Interviewer: What is the target, and where does the antibody sit on it?

Designer: It is a Pseudacidovorax protein containing a His Kinase A (phospho-acceptor) domain. The site is mostly helical, mixing alanines and leucines with acidic and basic patches.

Interviewer: The target sequence is: MTEDDAMDKPIPPPASHRAPPAPGGANAPDSPQQALLREFDHDARSPLSALAAATELLGATDDPALQEEARGVIGRQVRKLNDLFAAFRARLALLAHGRSDPPG

The starting antibody Fv is: VH: QVQLVQSGAEVKKPGSSVKVSCKASGYTFDDNSISWVRQAPGQGLEYLGIIFPSNGKTNYNEKFKGRVTITADKSTSTAYMELSSLRSEDTAVYYCARGLVILPGDDDGVDVWGQGTMVTVSS VL: DVVMTQSPLSLPVTLGQPASISCRSSQSLLHFGGFTLLYWFQQRPGQSPRRLIYEVSNRASGVPDRFSGSGSGTDFTLKISRVEAEDVGVYYCMQNSHSPTTFGQGTKLEIK

Structure prediction before any mutation:
């Protein structure tokens, strides 16, 4: 019974100005959890940007070929985000049990 | 690695047809469009059309509509371009390409091109 | 169809010097929604083309930072800050803001 994530709705918390500061102090190396979170945050930025651009284009153009390109981008980027999230959760679970993530 | 491998060179007579194949590997064929572009000897690039293998939709340059047919076979991960009623000015290298058009952030931004197929139309 | 006009068509450049290639479209490439689908491709001798720049100014993955793109509306520029021997080839602009996709006629860059 994983509760997980009885995820609160809405999934993202609203305001970030009371969010905790970025992990990792200036004088300390990142913990494994902080390093993993930083990697995930970095890797998610590009697909989110592509989703935003494709969604805007889909609504802005009447050209059927551009509409199909935009739909293709959306599908690929959603899949990429799902894969990133699955990998992130698996590695986080390994850290919680005191094991390091094996390569590949 | 992502790769597009095209069929070999062809010599054709005016009035005939040619069909060029483009076999994809190293990525999910259904998830990506394939565009076709040609280049006459010593000249620039010219767009022919595009196919979306996931649903088979196509869009053609009107200059070639009626003579060009682009298809895809998902079971072999292969796209095809057929050009009919050939004329001498159709002599060119024909390329297939994945990722010709890209939006910011999409799939690392790398386009992939086939090696080109020379089609020579002569009497 | 949108006509893409490049200048110059031939560009001899001294190694290590900058190069600039102009591309002008016959109508604005700014689409409503703010997109300008203008791309630059490089074709080295005997090779297939490869994309250098997408959406006016974004470098494609693996493209050196000496390449940059700029422009808006109908006027666009590709710049190479310091030309190297490997930059020899033909450069094409391409637009996809209007159907059908069209290319410029190409600019042949040579080391003199």
């Amino acid at each position: 019974m994983t509760e997980d994530d009885a995820m609160d709705k809405p999934i993202p918390p609203p305001a970030s100005h009371r969010a905790p500061p970025a992990p990792g102090g200036a004088n300390a190396p990142d913990s494994p959890q902080q390093a993993l979170l930083r990697e995930f945050d970095h890797d998610a930025r590009s697909p989110l940007s592509a989703l935003a651009a494709a969604t805007e284009l889909l609504g802005a153009t009447d050209d059927p070929a551009l509409q199909e390109e935009a739909r293709g981008v959306i599908g690929r980027q959603v899949r990429k985000l799902n894969d990133l999230f699955a990998a992130f959760r698996a590695r986080l679970a390994l850290l919680a049990h005191g094991r390091s993530d094996p390569p590949g | 690695q992502v790769q597009l491998v095209q069929s070999g060179a062809e010599v054709k007579k005016p009035g005939s047809s040619v069909k060029v194949s483009c076999k994809a590997s190293g990525y999910t064929f259904d998830d990506n469009s394939i565009s076709w572009v040609r280049q006459a000897p010593g000249q620039g690039l010219e767009y022919l059309g595009i196919i979306f293998p996931s649903n088979g939709k196509t869009n053609y340059n009107e200059k070639f509509k009626g003579r060009v047919t682009i298809t895809a076979d998902k079971s072999t991960s292969t796209a095809y371009m057929e050009l009919s009623s050939l004329r001498s000015e159709d002599t060119a290298v024909y390329y297939c390409a994945r990722g010709l058009v890209i939006l910011p952030g999409d799939d690392d931004g790398v386009d992939v091109w086939g090696q080109g197929t020379m089609v020579t139309v002569s009497s | 169809d949108v006509v893409m006009t490049q200048s110059p068509l031939s560009l001899p450049v001294t190694l290590g010097q900058p190069a600039s290639i102009s591309c002008r479209s016959s109508q604005s490439l700014l689409h409503f929604g703010g997109f300008t689908l203008l791309y630059w491709f490089q074709q080295r001798p005997g090779q297939s083309p490869r994309r250098l720049i997408y959406e006016v100014s974004n470098r494609a993955s693996g493209v050196p930072d000496r390449f940059s793109g700029s422009g808006s509306g109908t006027d666009f520029t590709l710049k190479i800050s310091r030309v190297e021997a490997e930059d020899v080839g033909v450069y094409y602009c391409m637009q996809n803001s209007h159907s059908p996709t069209t290319f410029g006629q190409g600019t042949k860059l040579e080391i003199k």

Designer: Every structure and binding outcome here is predicted from a modeled interface, not measured. Binder residues are marked HC or LC, for heavy or light chain, and numbered sequentially along each; unmarked residues are the target's. Each variant is compared with the parent sequence, the best so far.

Interviewer: Assuming the LC Phe32 to Ser variant were built, would it beat the parent sequence?

Designer: Most likely, yes, and it is carried forward. In CDR-L1, the phenylalanine rests against target Ala60, which serine only grazes. A small polar residue may suit this spot, though the contacts alone don't explain the gain.

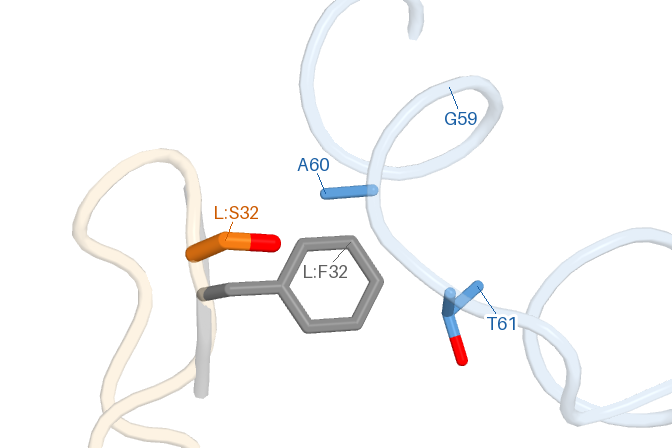
LC Phe32 (gray) to Ser (orange), with target Gly59, Ala60 and Thr61 in blue. These views use one predicted model apiece and draw its polar contacts as dashes; some don't hold up in repeat predictions, and the text doesn't count them.

Interviewer: Does combining HC Asn55 to Asp, LC Ser32 to Ile and LC Phe35 to Tyr weaken or strengthen the association?

Designer: Weakens it greatly, in the prediction, with no reliable pose. In the parent sequence, HC Asn55 hydrogen-bonds to Glu68, and LC Phe35 lies against Ala53, Glu56 and Leu57. Aspartate might repel Glu68, but the substitutions can't be judged separately.

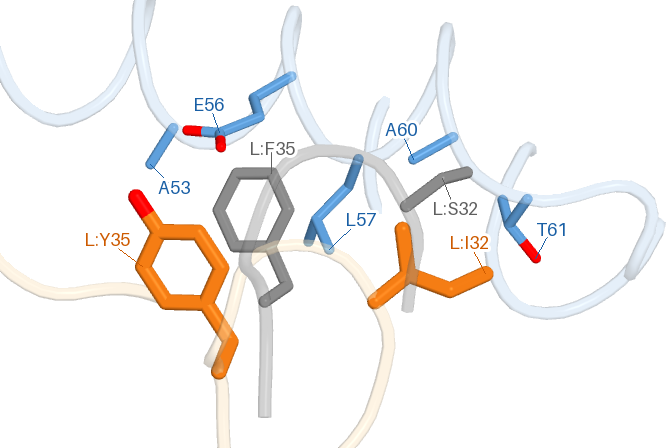
LC Phe35 to Tyr and LC Ser32 to Ile, with target Ala53, Glu56, Leu57 and Ala60.

Interviewer: What is your best estimate for HC Val101 to Gly with LC Phe35 to Tyr: stronger, weaker or preserved binding?

Designer: Weaker, by this estimate. Glycine gives up valine's faint contact with Glu69 from CDR-H3. Tyrosine keeps Glu56 but loses Ala53 and Leu57, perhaps because its hydroxyl suits that nonpolar patch poorly.

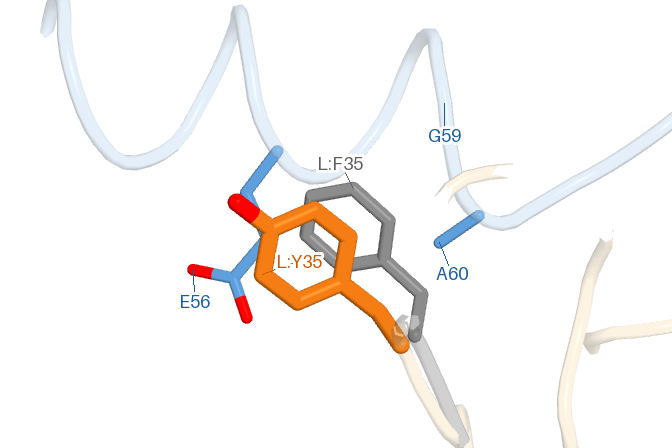
LC Phe35 to Tyr near target Glu56, Gly59 and Ala60, with the old binder laid onto the new pose.

Interviewer: If we make HC Val101 to Tyr and LC Phe35 to Ile, do we lose affinity?

Designer: Yes, predicted affinity falls. Tyrosine sits more fully against Glu69 than valine does, but isoleucine keeps no consistent contact with the target. It probably lacks the ring's reach toward Ala53, Glu56 and Leu57.

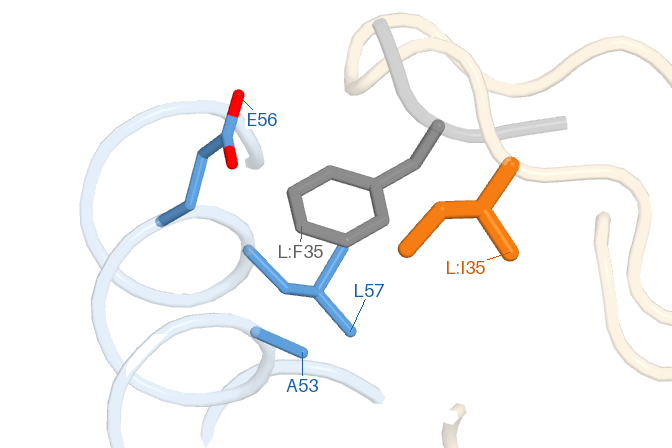
LC Phe35 to Ile, with target Ala53, Glu56 and Leu57.

Interviewer: Does a variant with HC Lys57 to Gly, LC Leu37 to Val and LC Ser99 to Thr hold on more tightly?

Designer: Seemingly not; its modeled grip loosens sharply, and its placement is uncertain. The original lysine forms a salt bridge with Glu68, the leucine meets Leu66, and the serine brushes Asp63. Removing the charge and shortening the leucine could both contribute.

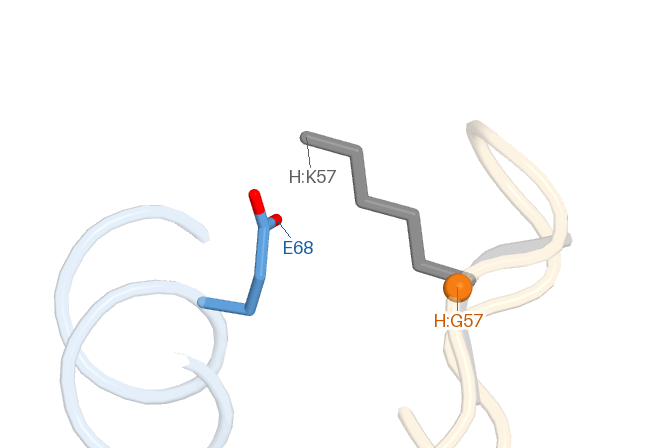
HC Lys57 to Gly, with target Glu68.

Interviewer: Do HC Asp31 to Trp, HC Val101 to Tyr and HC Gly105 to Leu together strengthen the hold?

Designer: No, predicted binding gets far weaker, and no dependable pose emerges. HC Asp31, in CDR-H1, pairs with Arg79 and makes a backbone hydrogen bond with Arg76, while HC Gly105 makes one with Ser46. Tryptophan cannot replace the salt bridge, and all this added bulk may crowd the site.

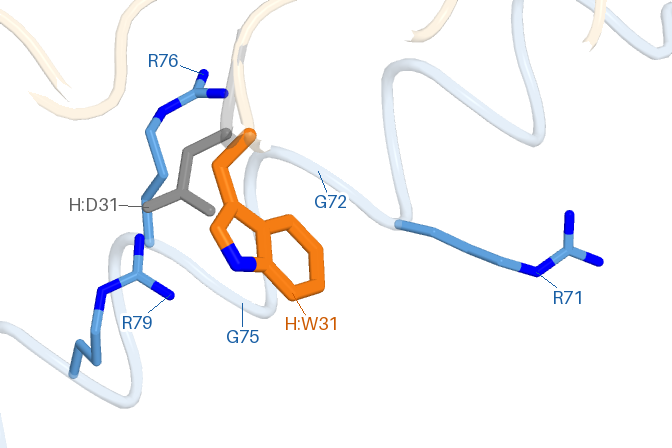
HC Asp31 to Trp, laid onto the earlier pose, with target Arg76 and Arg79.

Interviewer: Would a variant with HC Phe52 to Tyr and HC Val101 to His beat the parent sequence?

Designer: Probably not; it is expected to fall far short. HC Phe52, in CDR-H2, covers Ala65, Glu68 and Glu69, and HC Val101 also borders Glu69. New polar groups may fit badly there, but the pose is too uncertain to tell.

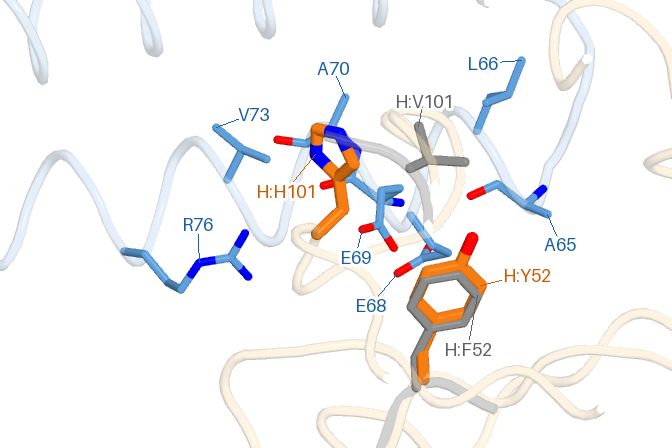
HC Phe52 to Tyr and HC Val101 to His, laid onto the earlier pose, with target Ala65, Glu68 and Glu69.

Interviewer: Do HC Asn32 to Phe, HC Pro104 to Ala and HC Asp106 to Glu weaken or strengthen the association?

Designer: They strengthen it, as modeled, and all three join the parent sequence. Phenylalanine lies against Arg76 as asparagine does, possibly offering a broader face. Alanine trades proline's packing against Ala53 for glancing contacts with Ser49, Ala50 and Ala53. Glutamate keeps aspartate's packing against Val73, salt bridge to Arg76 and hydrogen bond to Gln77. HC Gly105 loses its bond to Ser46. This variant doesn't show which substitution helps.

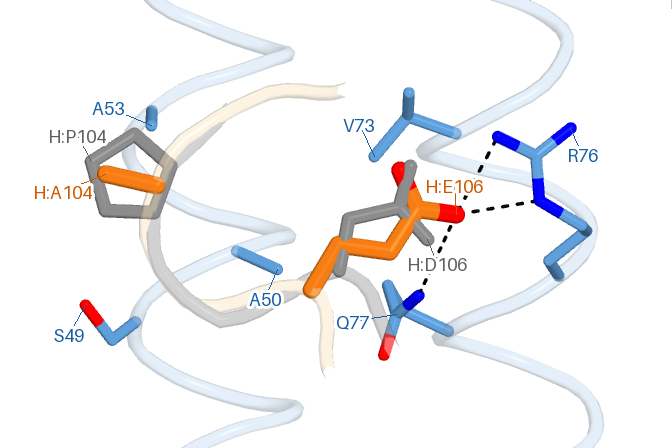
HC Asp106 to Glu and HC Pro104 to Ala, with target Ala53, Val73, Arg76 and Gln77.

Interviewer: What is your estimate for HC Phe52 to Val, HC Asn55 to Ser and HC Glu106 to Asp?

Designer: Much weaker binding, by this prediction. Valine reaches Glu68 but not Ala65 or Glu69, and serine loses asparagine's hydrogen bond to Glu68. Aspartate keeps the glutamate's partners, so the CDR-H2 losses seem the likelier cause.

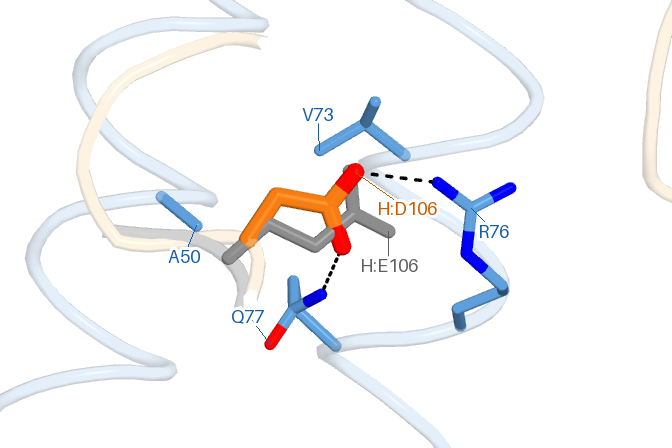
HC Glu106 to Asp, with target Val73, Arg76 and Gln77.

Interviewer: If we make HC Glu106 to Asp alone, do we lose affinity?

Designer: No, predicted affinity is about the same, and the parent sequence keeps glutamate. Either acid engages Val73, Arg76 and Gln77, although with aspartate HC Leu103 comes away from Val73. That supports tracing the previous variant's loss to CDR-H2.

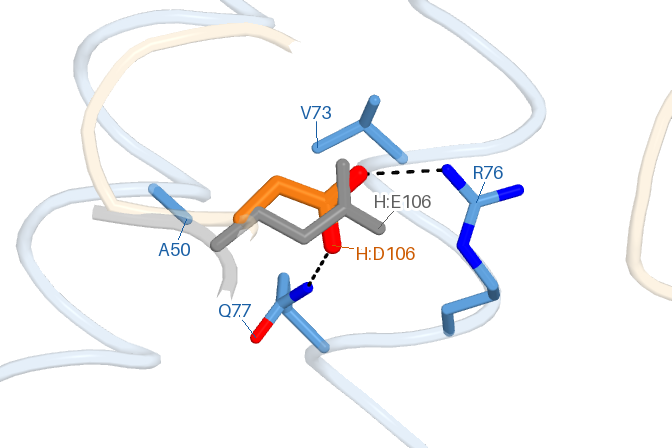
HC Glu106 to Asp, with target Ala50, Val73, Arg76 and Gln77.

Interviewer: Does a variant with HC Phe52 to Asn, LC Ser32 to Phe and LC Ser97 to Trp hold on more tightly?

Designer: Seemingly not; its computed grip loosens. Asparagine hydrogen-bonds to Glu68 but gives up Ala65 and Glu69, and HC Ser33 loses its hydrogen bond to Glu69. LC Ser32 by now bonds to the backbone of Ala60, whereas phenylalanine finds no stable contact. Tryptophan adds packing against Thr61 and Leu66, as does HC Ile50 against Glu69, apparently without compensating.

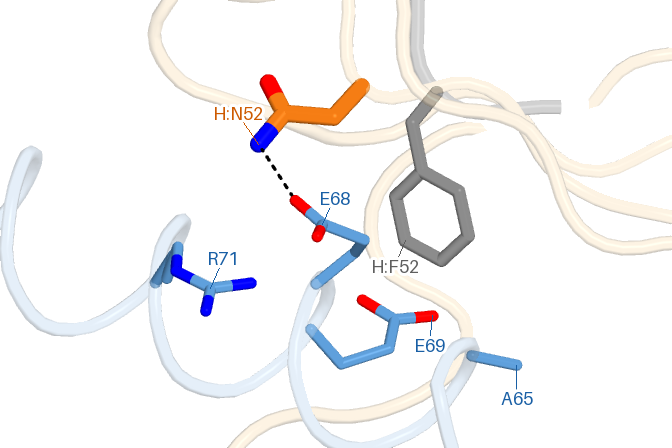
HC Phe52 to Asn, with target Ala65, Glu68 and Glu69.

Interviewer: Do HC Asp31 to Ser and LC Ser99 to Ala strengthen the hold?

Designer: No, binding is predicted to get far weaker, with no trustworthy pose. Serine lacks the charge that pairs with Arg79, and alanine lacks the hydroxyl of LC Ser99, which now hydrogen-bonds to Asp63 from CDR-L3. Either loss could matter.

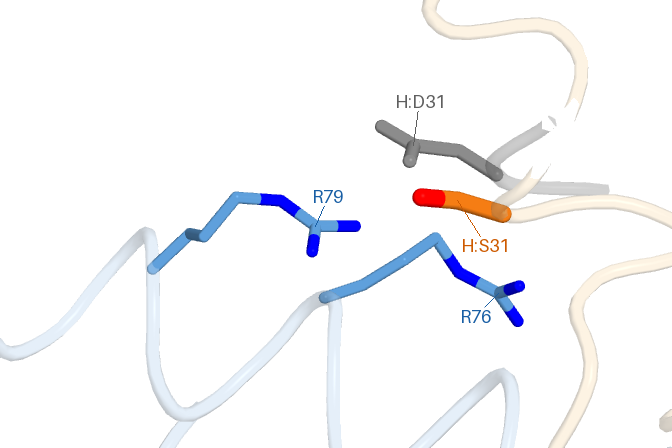
HC Asp31 to Ser, laid onto the earlier pose, with target Arg76 and Arg79.

Interviewer: If built, would HC Asp107 to Arg with LC Phe35 to Tyr beat the parent sequence?

Designer: Probably not; it is expected to fall far short. The aspartate skims Ser46 and Lys80, while arginine makes no lasting contact, perhaps repelled by the lysine. Tyrosine bonds to the Ala53 backbone and keeps Leu57, but loses packing against Ala53 and Glu56. The binder also shifts, moving HC Leu103 from Ala54 to Ala70.

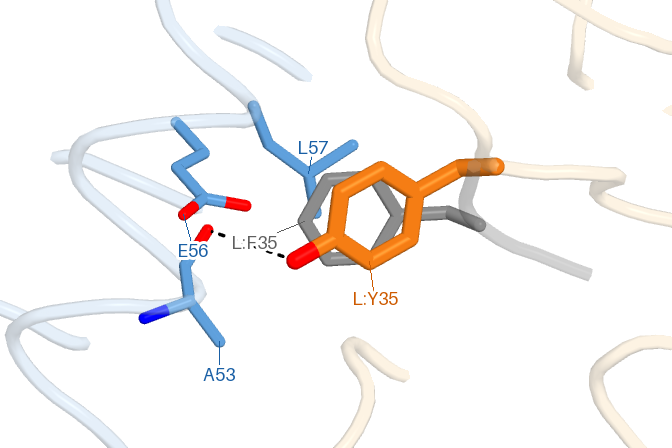
LC Phe35 to Tyr, with target Ala53, Glu56 and Leu57.

Interviewer: Does HC Glu106 to Asp with LC His31 to Leu weaken or strengthen the association?

Designer: Strengthens it, in the prediction, and both are carried forward. Leucine exchanges histidine's hydrogen bond and packing with Thr61 for light contacts with Leu57, Ala60 and Leu66, while aspartate keeps the same partners. HC Gly105 regains Ser46 and LC Phe35 reaches Ala60, though HC Lys57 loses packing against Glu68, and HC Leu103 against Val73. Since aspartate alone is about neutral, leucine probably supplies the gain, perhaps by suiting its nonpolar surroundings.

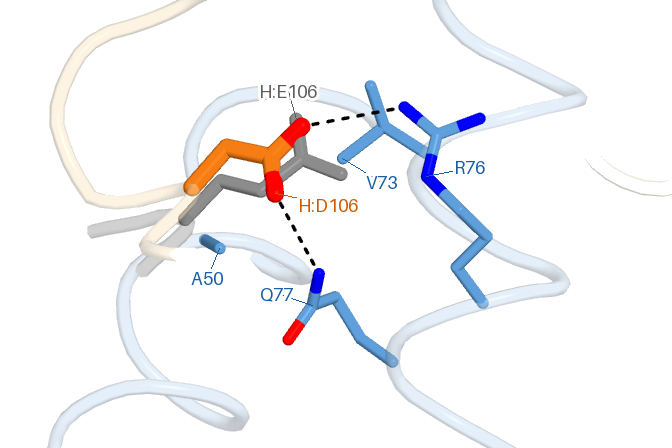
HC Glu106 to Asp, with target Ala50, Val73, Arg76 and Gln77.

Interviewer: Could you estimate whether HC Phe52 to Lys with HC Asp106 to Tyr strengthens, weakens or preserves binding?

Designer: Weakens it greatly, by this estimate, leaving the pose unresolved. Lysine might seem a match for Glu68 and Glu69, but it removes the ring that covers them, and tyrosine cannot form the salt bridge to Arg76. Both could contribute.

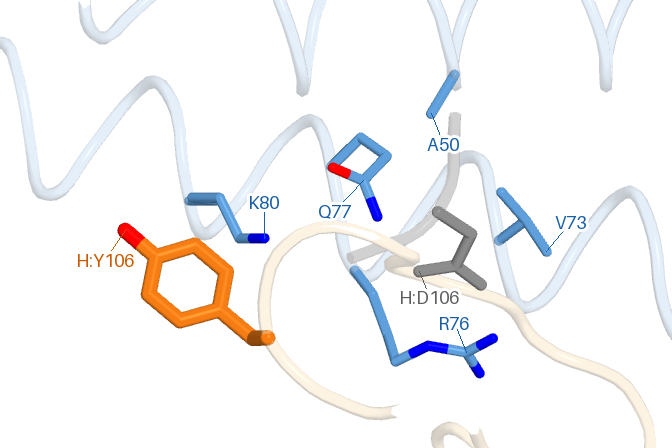
HC Asp106 to Tyr, laid onto the earlier pose, with target Val73, Arg76 and Gln77.

Interviewer: If we make HC Asp108 to Trp and LC Phe35 to His, do we lose affinity?

Designer: Yes, computed affinity falls. Tryptophan replaces a salt bridge to Lys80 with packing alone. Histidine stays against Ala53 and bonds to its backbone, but loses Glu56, Leu57 and Ala60. The new contacts seem a poor exchange.

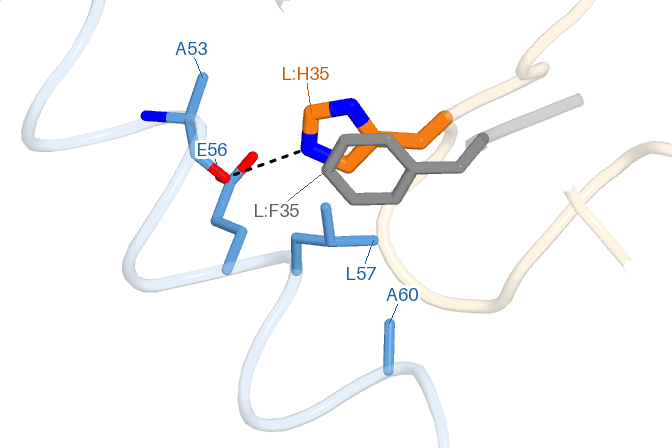
LC Phe35 to His, with target Ala53, Glu56, Leu57 and Ala60.

Interviewer: Which design comes out best overall?

Designer: The one that differs from the start by HC Asn32 to Phe, HC Pro104 to Ala, LC His31 to Leu and LC Phe32 to Ser. Its predicted binding is far better, with moderate confidence in the interface.

Its sequence is: VH: QVQLVQSGAEVKKPGSSVKVSCKASGYTFDDFSISWVRQAPGQGLEYLGIIFPSNGKTNYNEKFKGRVTITADKSTSTAYMELSSLRSEDTAVYYCARGLVILAGDDDGVDVWGQGTMVTVSS VL: DVVMTQSPLSLPVTLGQPASISCRSSQSLLLSGGFTLLYWFQQRPGQSPRRLIYEVSNRASGVPDRFSGSGSGTDFTLKISRVEAEDVGVYYCMQNSHSPTTFGQGTKLEIK

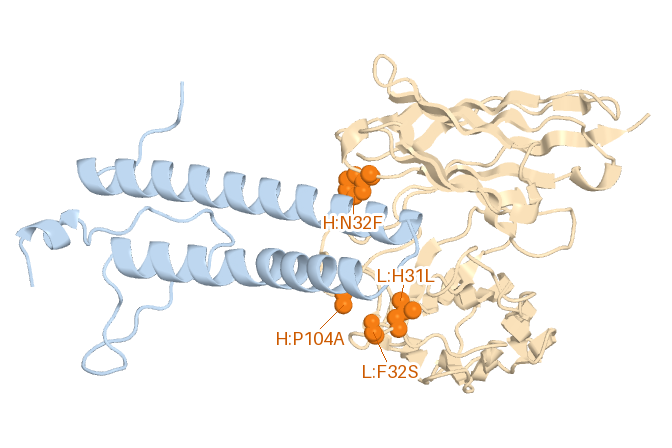
The final complex, with the target pale blue, the binder pale orange and side chains that differ from the start as orange spheres.

Interviewer: So what does this target want from a binder?

Designer: The predictions favor acids facing its basic patch: HC Asp31 at Arg79, Asp or Glu at HC position 106 for Arg76, and HC Asp108 at Lys80. They favor phenylalanine at HC position 52, over Ala65, Glu68 and Glu69, and at LC position 35, over Ala53 and Leu57. HC Ser33, HC Asn55 and HC Lys57 give those glutamates polar partners, while CDR-L1 does best with nonpolar LC Leu31 beside small LC Ser32.

They argue against replacing either phenylalanine, even with tyrosine, or giving up salt bridges. Those warnings come from combined substitutions, so each position's share remains an inference.